# Mutating a minibinder against a coenzyme Q-binding START domain

The starting design was a 63-residue minibinder whose three helices sat against a largely hydrophobic site built from helices, strands and loops. Its target was the coenzyme Q-binding protein COQ10 START domain-containing protein from unclassified Gammaproteobacteria. Every structure and binding effect here was computed, and nothing was measured.

Starting design: VKERYLRRARELYEEAKENLDPRAADIFREVYEEVRDNLDSMSEEELRRIVTIAAIFYAFLLQ

Target: MLKNINTKKIVPYSSIQMFELVDNIEDYPKFLPWCVKSFIHSRTNIEVEASLIVGFRGIDKTFSTKNILNKPKKIEIQLLEGPFRSLSGDWTFRDIVNSQSEIELNLSFESSVGPLNHVFENFFEQITKTQVLAFVKRANHLYG

Computed backbone of the complex, before any changes:
């Protein structure tokens, strides 16, 4: 069964500013504690292929993604490799009044039948909130 | 053997209690209890996957 989780936030920055922040994958190790290293394999105006190294206490896991860009409105994310059966997501950015924007992170994943299914759904809920706040904090540092 | 995965799950929960808000930490309590209660029925590969995923999620939840 496919499950969807989203988190949104209004920020005092434009959609272009927030899009560029999220698309700057090479910057992630500077402000995302889980991200040890990032690497861009290829980049065009409409597509980015990247790897992120998630590290914690001697555990390093590579997450490979394919991002489809619709600047400045949307970044679609497809997880190519990782510990989940299917995981995809997108960021959307929508300008509103007074040089503000609404940013939204959506995750879609296939839930499984198992003793920890509800636990993993709860994790994803907390993760989207934490990631949105981390990008907002970075935006405050860069643009504030 | 399998008991090391139970120990790792317990350690993650103890760290989550100390470093994360209570709602996030409670998710790790559920992981620990599930591993504890099903240690014998889960394969070593299942246990490794669960603990690895929990550790990755813990990393994502740190600020």
């Amino acid at each position: 069964m496919l499950k969807n989780i989203n988190t949104k936030k209004i920020v005092p920055y434009s959609s272009i500013q927030m899009f560029e922040l999220v698309d700057n994958i090479e910057d992630y190790p500077k402000f995302l504690p889980w991200c040890v290293k990032s690497f861009i394999h290829s980049r065009t105006n409409i597509e980015v292929e990247a790897s992120l190294i998630v590290g914690f206490r001697g555990i390093d896991k590579t997450f490979s993604t394919k991002n489809i860009l619709n600047k400045p409105k949307k970044i679609e994310i497809q997880l190519l490799e990782g510990p989940f059966r299917s995981l995809s997501g997108d960021w959307t950015f929508r300008d509103i009044v007074n040089s503000q924007s609404e940013i939204e992170l959506n995750l879609s994943f296939e839930s499984s039948v198992g003793p920890l299914n509800h636990v993993f759904e709860n994790f994803f809920e907390q993760i989207t909130k934490t990631q949105v706040l981390a990008f907002v904090k970075r935006a405050n540092h860069l643009y504030g | 053997v399998k008991e090391r995965y139970l120990r790792r799950a317990r350690e993650l929960y103890e760290e989550a209690k100390e470093n994360l808000d209570p709602r996030a930490a409670d998710i790790f309590r559920e992981v620990y209890e599930e591993v504890r209660d099903n240690l014998d029925s889960m394969s070593e590969e299942e246990l490794r996957r669960i603990v690895t995923i929990a550790a990755i999620f813990y990393a994502f939840l740190l600020q």

The binder's third helix set Phe57 among target Phe84, Phe120, Phe123 and Phe124, and Phe60 against target Trp34, Val54 and Ile127. Its second helix ran along the target from Leu116 to Gln126, while its first reached target Phe56 and Arg57. Each variant carried mutations in the best binder so far, which we will call the parent sequence.

## Ile50 to Trp and Ala59 to Glu

The first variant changed Ile50 to Trp and Ala59 to Glu, and it scored below the starting design. Ile50 had rested against target Leu116, and Ala59 against target Phe56. The variant could not be placed reliably and was dropped. Extra bulk or a charge beside these nonpolar residues may have been responsible.

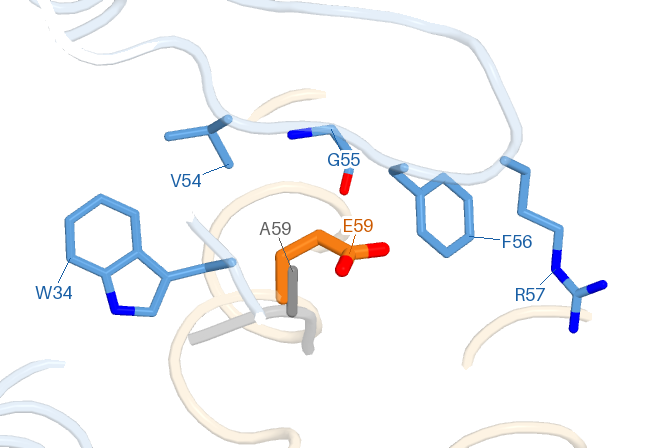
Ala59 to Glu near target Val54, Phe56 and Arg57, with the old side chain gray, the new one orange and target residues blue. The close-ups each come from a single predicted structure, whose polar contacts are dashed; the text goes by what most predictions agree on, which may be fewer bonds.

## Glu34 to Asp, Ile53 to Arg, Leu61 to Phe and Gln63 to Met

Changing Glu34 to Asp, Ile53 to Arg, Leu61 to Phe and Gln63 to Met was predicted to destabilize the complex greatly. No trustworthy placement emerged. Ile53 had contacted target Pro83 and Phe120, unpromising company for a charged arginine, but Glu34 and Leu61 had also been interface residues, so the cause remained open.

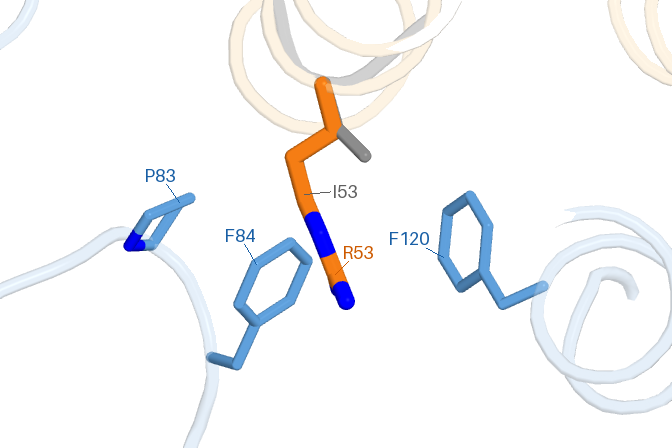
Ile53 to Arg, overlaid on the earlier design's pose, with target Pro83, Phe84 and Phe120.

## Arg23 to Glu

With Arg23 changed to Glu, the design was predicted to bind better, and it became the parent sequence. The arginine had made no lasting contact, whereas the glutamate lay against target Gln126 and hydrogen-bonded to it. A carboxylate readily accepts a hydrogen bond from an amide, which plausibly explained the gain. Binder Phe60 also picked up target Phe63.

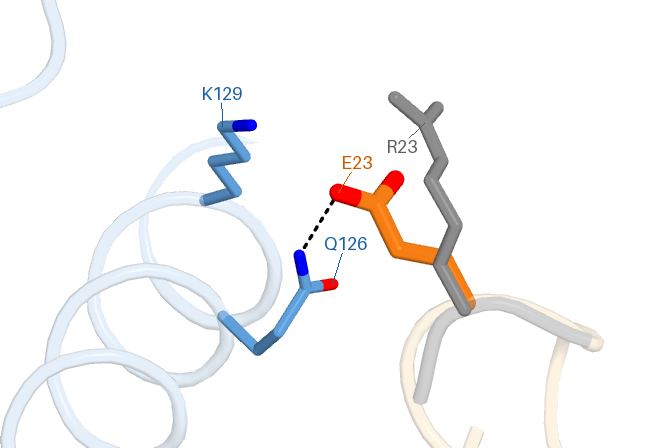
Arg23 to Glu, with target Gln126 and Lys129.

## Glu23 to Pro

Taking Glu23 on to Pro scored below the parent sequence, so the glutamate stayed. Proline only grazed target Gln126, and the hydrogen bond disappeared. That loss, perhaps along with proline's backbone constraints, offered a likely explanation.

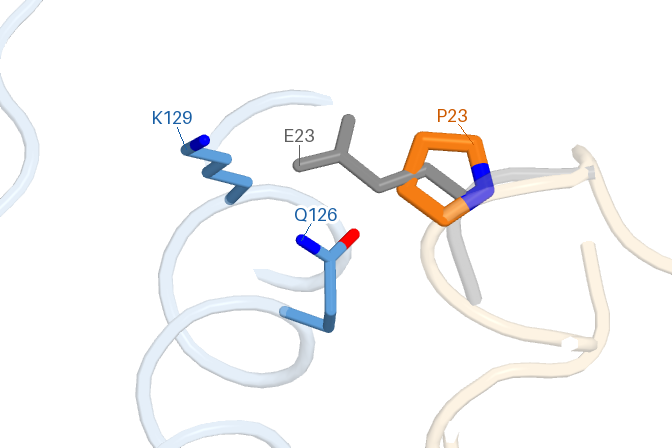
Glu23 to Pro, with target Gln126 and Lys129.

## Glu15 to Trp, Ile27 to Thr, Glu34 to Met and Gln63 to Leu

The next variant combined Glu15 to Trp, Ile27 to Thr, Glu34 to Met and Gln63 to Leu, and was predicted to bind far worse. Its position on the target was uncertain, leaving the old contacts as our clues. Tryptophan could not reproduce the salt bridge from Glu15 to target Arg57, and threonine offered target Phe123 less nonpolar surface than Ile27 had. Either might have contributed.

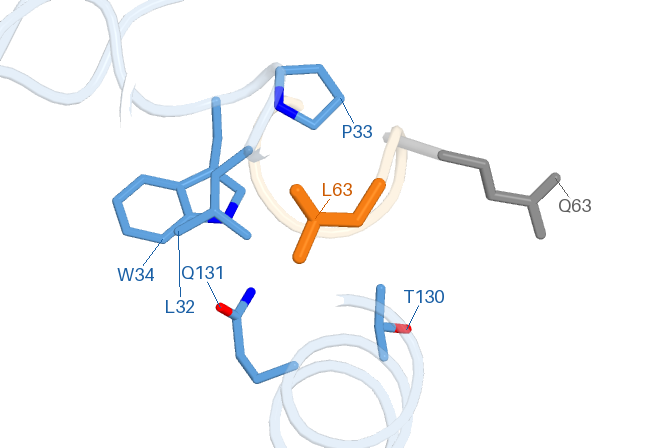
Gln63 to Leu, with target Pro33, Trp34, Thr130 and Gln131.

## Ile27 to Leu

Mutating Ile27 to Leu was predicted to stabilize the complex, and the change was kept. Leucine retained target Asn122 and Phe123 and, in this model, exchanged target Gln126 for Val119. The two side chains are the same size but branch differently, so the benefit probably came from shape, or from leucine's greater preference for helices.

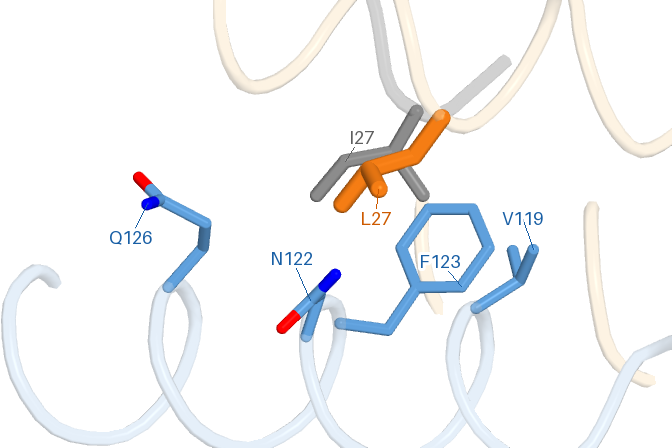
Ile27 to Leu, with target Val119, Asn122, Phe123 and Gln126.

## Ile56 to Pro and Phe60 to Leu

Together, Ile56 to Pro and Phe60 to Leu scored far below the parent sequence. Ile56 had touched target Lys61, Phe63 and Pro83, while Phe60 had nestled among target Trp34, Val54, Phe63 and Ile127. The variant had no dependable pose. Proline may have disrupted the third helix, and leucine may have underfilled the ring's space, but the effects could not be separated.

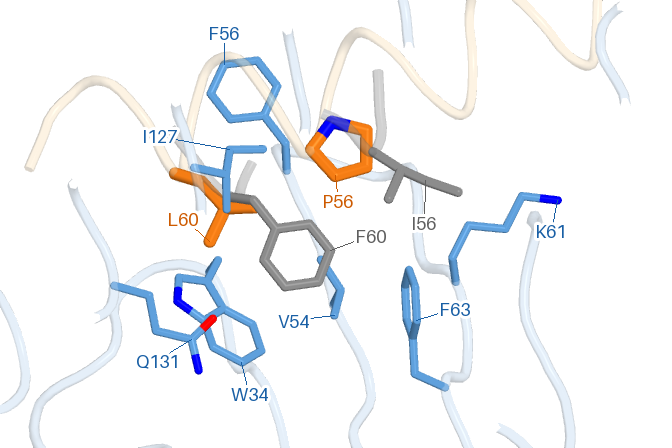
Ile56 to Pro and Phe60 to Leu, with target Trp34, Val54, Lys61, Phe63 and Ile127.

## Glu15 to Asp, Asn19 to Glu, Met42 to Tyr and Ile53 to Leu

A variant carrying Glu15 to Asp, Asn19 to Glu, Met42 to Tyr and Ile53 to Leu scored above the parent sequence, and all four mutations went forward. Asp15 preserved the salt bridge to target Arg57, and Glu19 added another where asparagine had lacked a steady partner. Tyr42 brushed target Pro115, while Leu53 kept target Phe120 and traded Phe84 for Pro83. The added charge pairing was an attractive explanation, although no variant isolated it.

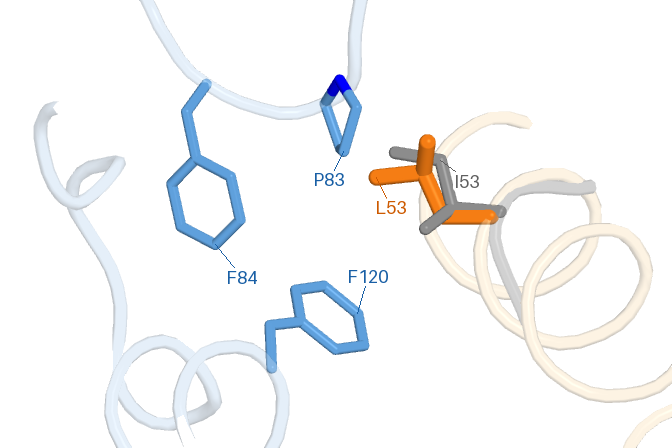
Ile53 to Leu, with target Pro83, Phe84 and Phe120.

## Tyr58 to His

Tyr58 to His left predicted binding about the same and was not adopted. Either ring lay against target Phe56, suggesting that the smaller one sufficed. Elsewhere, binder Leu62 gained target Pro33, while binder Leu12 and Leu53 lost target Phe56 and Pro83, respectively.

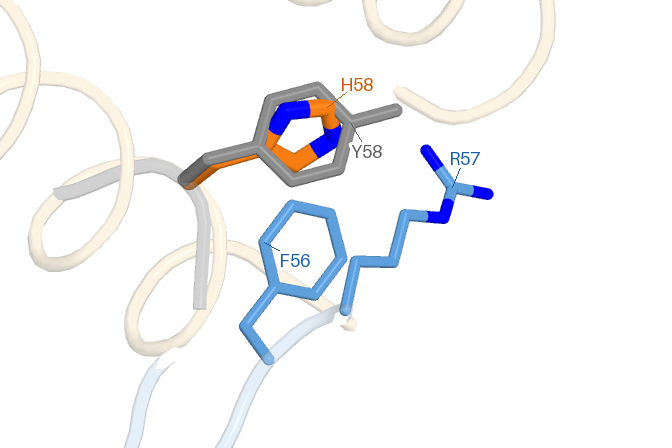
Tyr58 to His, with target Phe56 and Arg57.

## Ala54 to Ile and Ile56 to Leu

Pairing Ala54 to Ile with Ile56 to Leu gave a variant predicted to bind better, and it became the parent sequence. Ile54 reached target Phe123, where alanine had made no steady contact. Leu56 kept target Phe63, left Lys61, and met target Val54, Pro83 and Phe84. Fuller hydrophobic packing probably helped, though neither mutation could claim the credit alone.

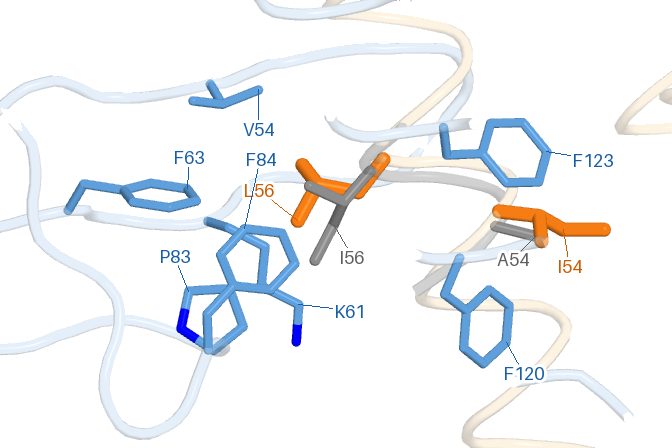
Ala54 to Ile and Ile56 to Leu, with target Val54, Phe63, Pro83, Phe84 and Phe123.

## Glu30 to Gln, Tyr58 to Leu, Phe60 to Tyr and Leu61 to Ile

A large destabilization was predicted for the combination of Glu30 to Gln, Tyr58 to Leu, Phe60 to Tyr and Leu61 to Ile. Leu58 still met target Phe56, but Gln30 and Ile61 no longer engaged the target consistently. Tyr60 hydrogen-bonded to target Thr130 while losing target Val54, Phe63 and the backbone bond to Gln131. Binder Asp15 also lost its salt bridge. The new polar contacts apparently could not repay these losses.

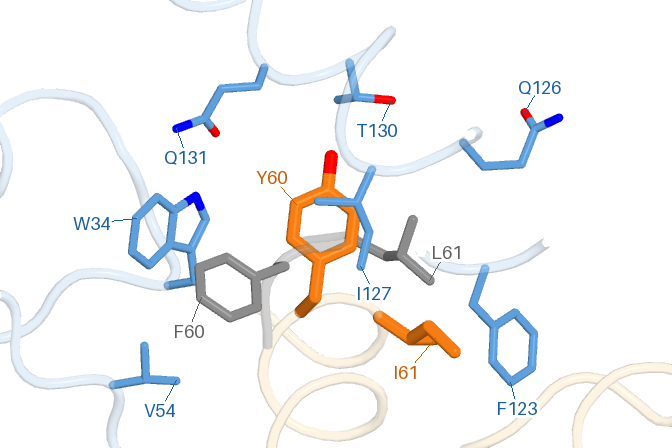
Phe60 to Tyr and Leu61 to Ile, with target Trp34, Phe123, Ile127, Thr130 and Gln131.

## Leu27 to Phe

On its own, Leu27 to Phe scored far below the parent sequence. The ring reached target Phe120 but gave up target Asn122 and Gln126, and binder Phe28 and Val31 both lost target Phe123. The larger side chain seemed to crowd its neighbours away, even on this aromatic surface.

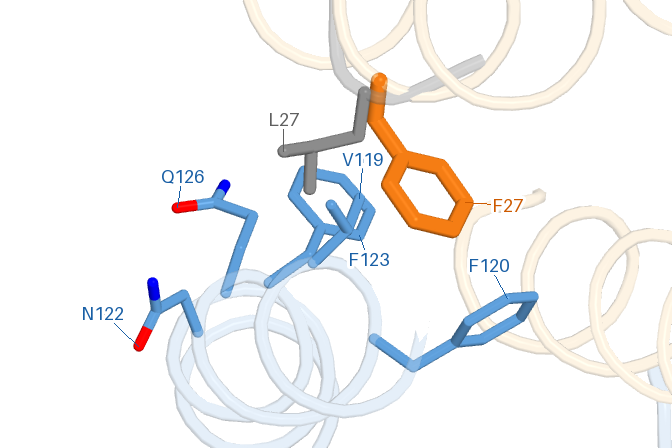
Leu27 to Phe, with target Val119, Phe120, Asn122, Phe123 and Gln126.

## Phe60 to Asp

With Phe60 changed to Asp, the design was predicted to bind far worse. Aspartate hydrogen-bonded to target Thr130 and Gln131 but abandoned target Trp34, Val54, Phe63 and Ile127. A short, charged side chain was presumably a poor substitute for a ring in this hydrophobic pocket.

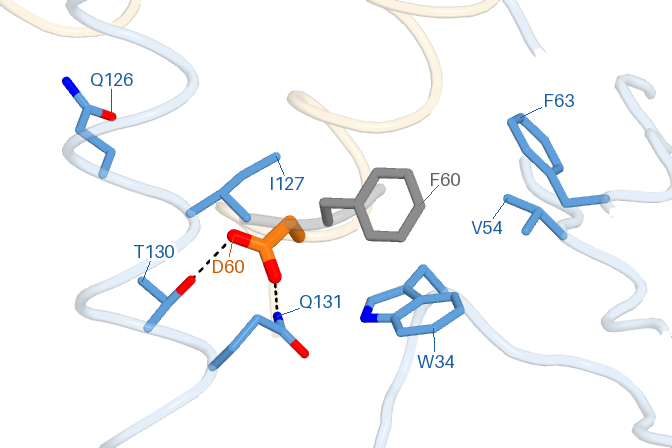
Phe60 to Asp, with target Trp34, Val54, Phe63, Ile127, Thr130 and Gln131.

## Phe60 to Val

Phe60 to Val scored below the parent sequence. Valine held on to target Trp34 and Ile127, but lost target Val54, Phe63 and the backbone bond to Gln131. Binder Glu19 lost its salt bridge too. The penalty was milder than with aspartate, suggesting that both nonpolar character and size mattered.

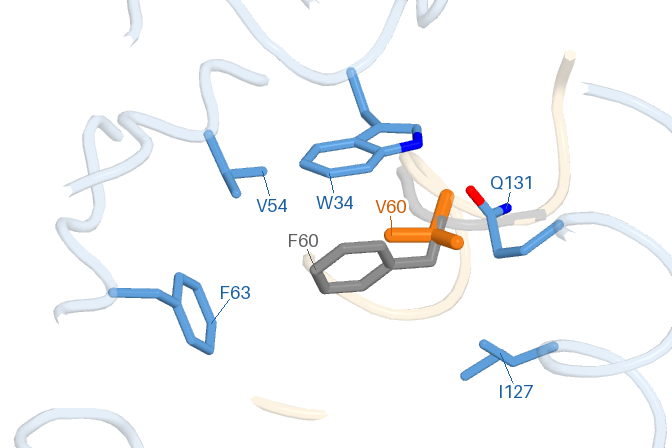
Phe60 to Val, with target Trp34, Val54, Phe63, Ile127 and Gln131.

## Leu27 to Arg, Glu34 to Ser, Leu61 to Ile and Leu62 to Ile

Combining Leu27 to Arg, Glu34 to Ser, Leu61 to Ile and Leu62 to Ile was predicted to destabilize the complex severely. Arg27 kept most of leucine's partners but brought a charge beside target Val119 and Phe123. Ser34 lost target Pro115, Ile61 lost target Ile127, and Ile62 left target Pro33 and only skimmed Phe56. Binder Val31 and Ile54 also came away from target Phe123, so the damage may have been shared.

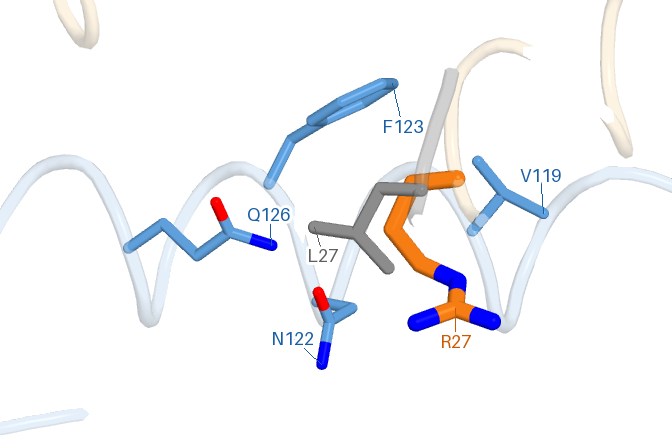
Leu27 to Arg, with target Val119, Asn122, Phe123 and Gln126.

## Tyr58 to Phe

Tyr58 to Phe scored about level with the parent sequence, which was retained. The contact with target Phe56 survived, so the tyrosine hydroxyl appeared dispensable.

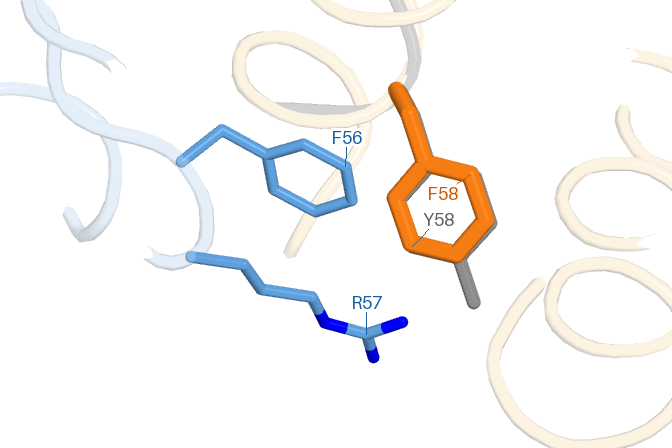
Tyr58 to Phe, with target Phe56 and Arg57.

## What this target wants from a binder

The best design was the variant that introduced Ile54 and Leu56, having inherited Asp15, Glu19, Glu23, Leu27, Tyr42 and Leu53. It scored far above the start, with a confidently modelled interface.

Final design: VKERYLRRARELYEDAKEELDPEAADLFREVYEEVRDNLDSYSEEELRRIVTLIALFYAFLLQ

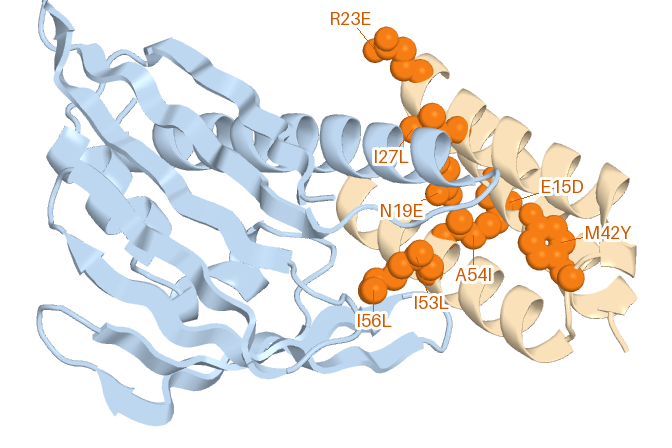
The final complex, with the target pale blue, the binder pale orange and side chains that differ from the start as orange spheres.

The predictions favored a hydrophobic third helix at the centre of the interface. Binder Phe57, never varied, occupied the target's phenylalanine cluster, supported by leucines at 53 and 56 and isoleucine at 54. Position 60 did best with phenylalanine against target Trp34, Val54, Phe63 and Ile127, whereas position 58 accepted tyrosine, histidine or phenylalanine.

Beside target Phe123, the models preferred leucine at binder position 27. Leu61 also looked worth keeping, although it was only changed alongside other residues. At the edge, the favored designs offered target Arg57 acidic side chains from positions 15 and 19. Glutamate helped at binder position 23, though its bond to target Gln126 was not among the final contacts.

The predictions argued against a smaller or charged residue at 60, an aromatic ring at 27, proline in the contacting helices and, less certainly, charges facing the nonpolar patches. Above all, they disfavored new contacts gained at the expense of the packing around target Trp34 and Phe123.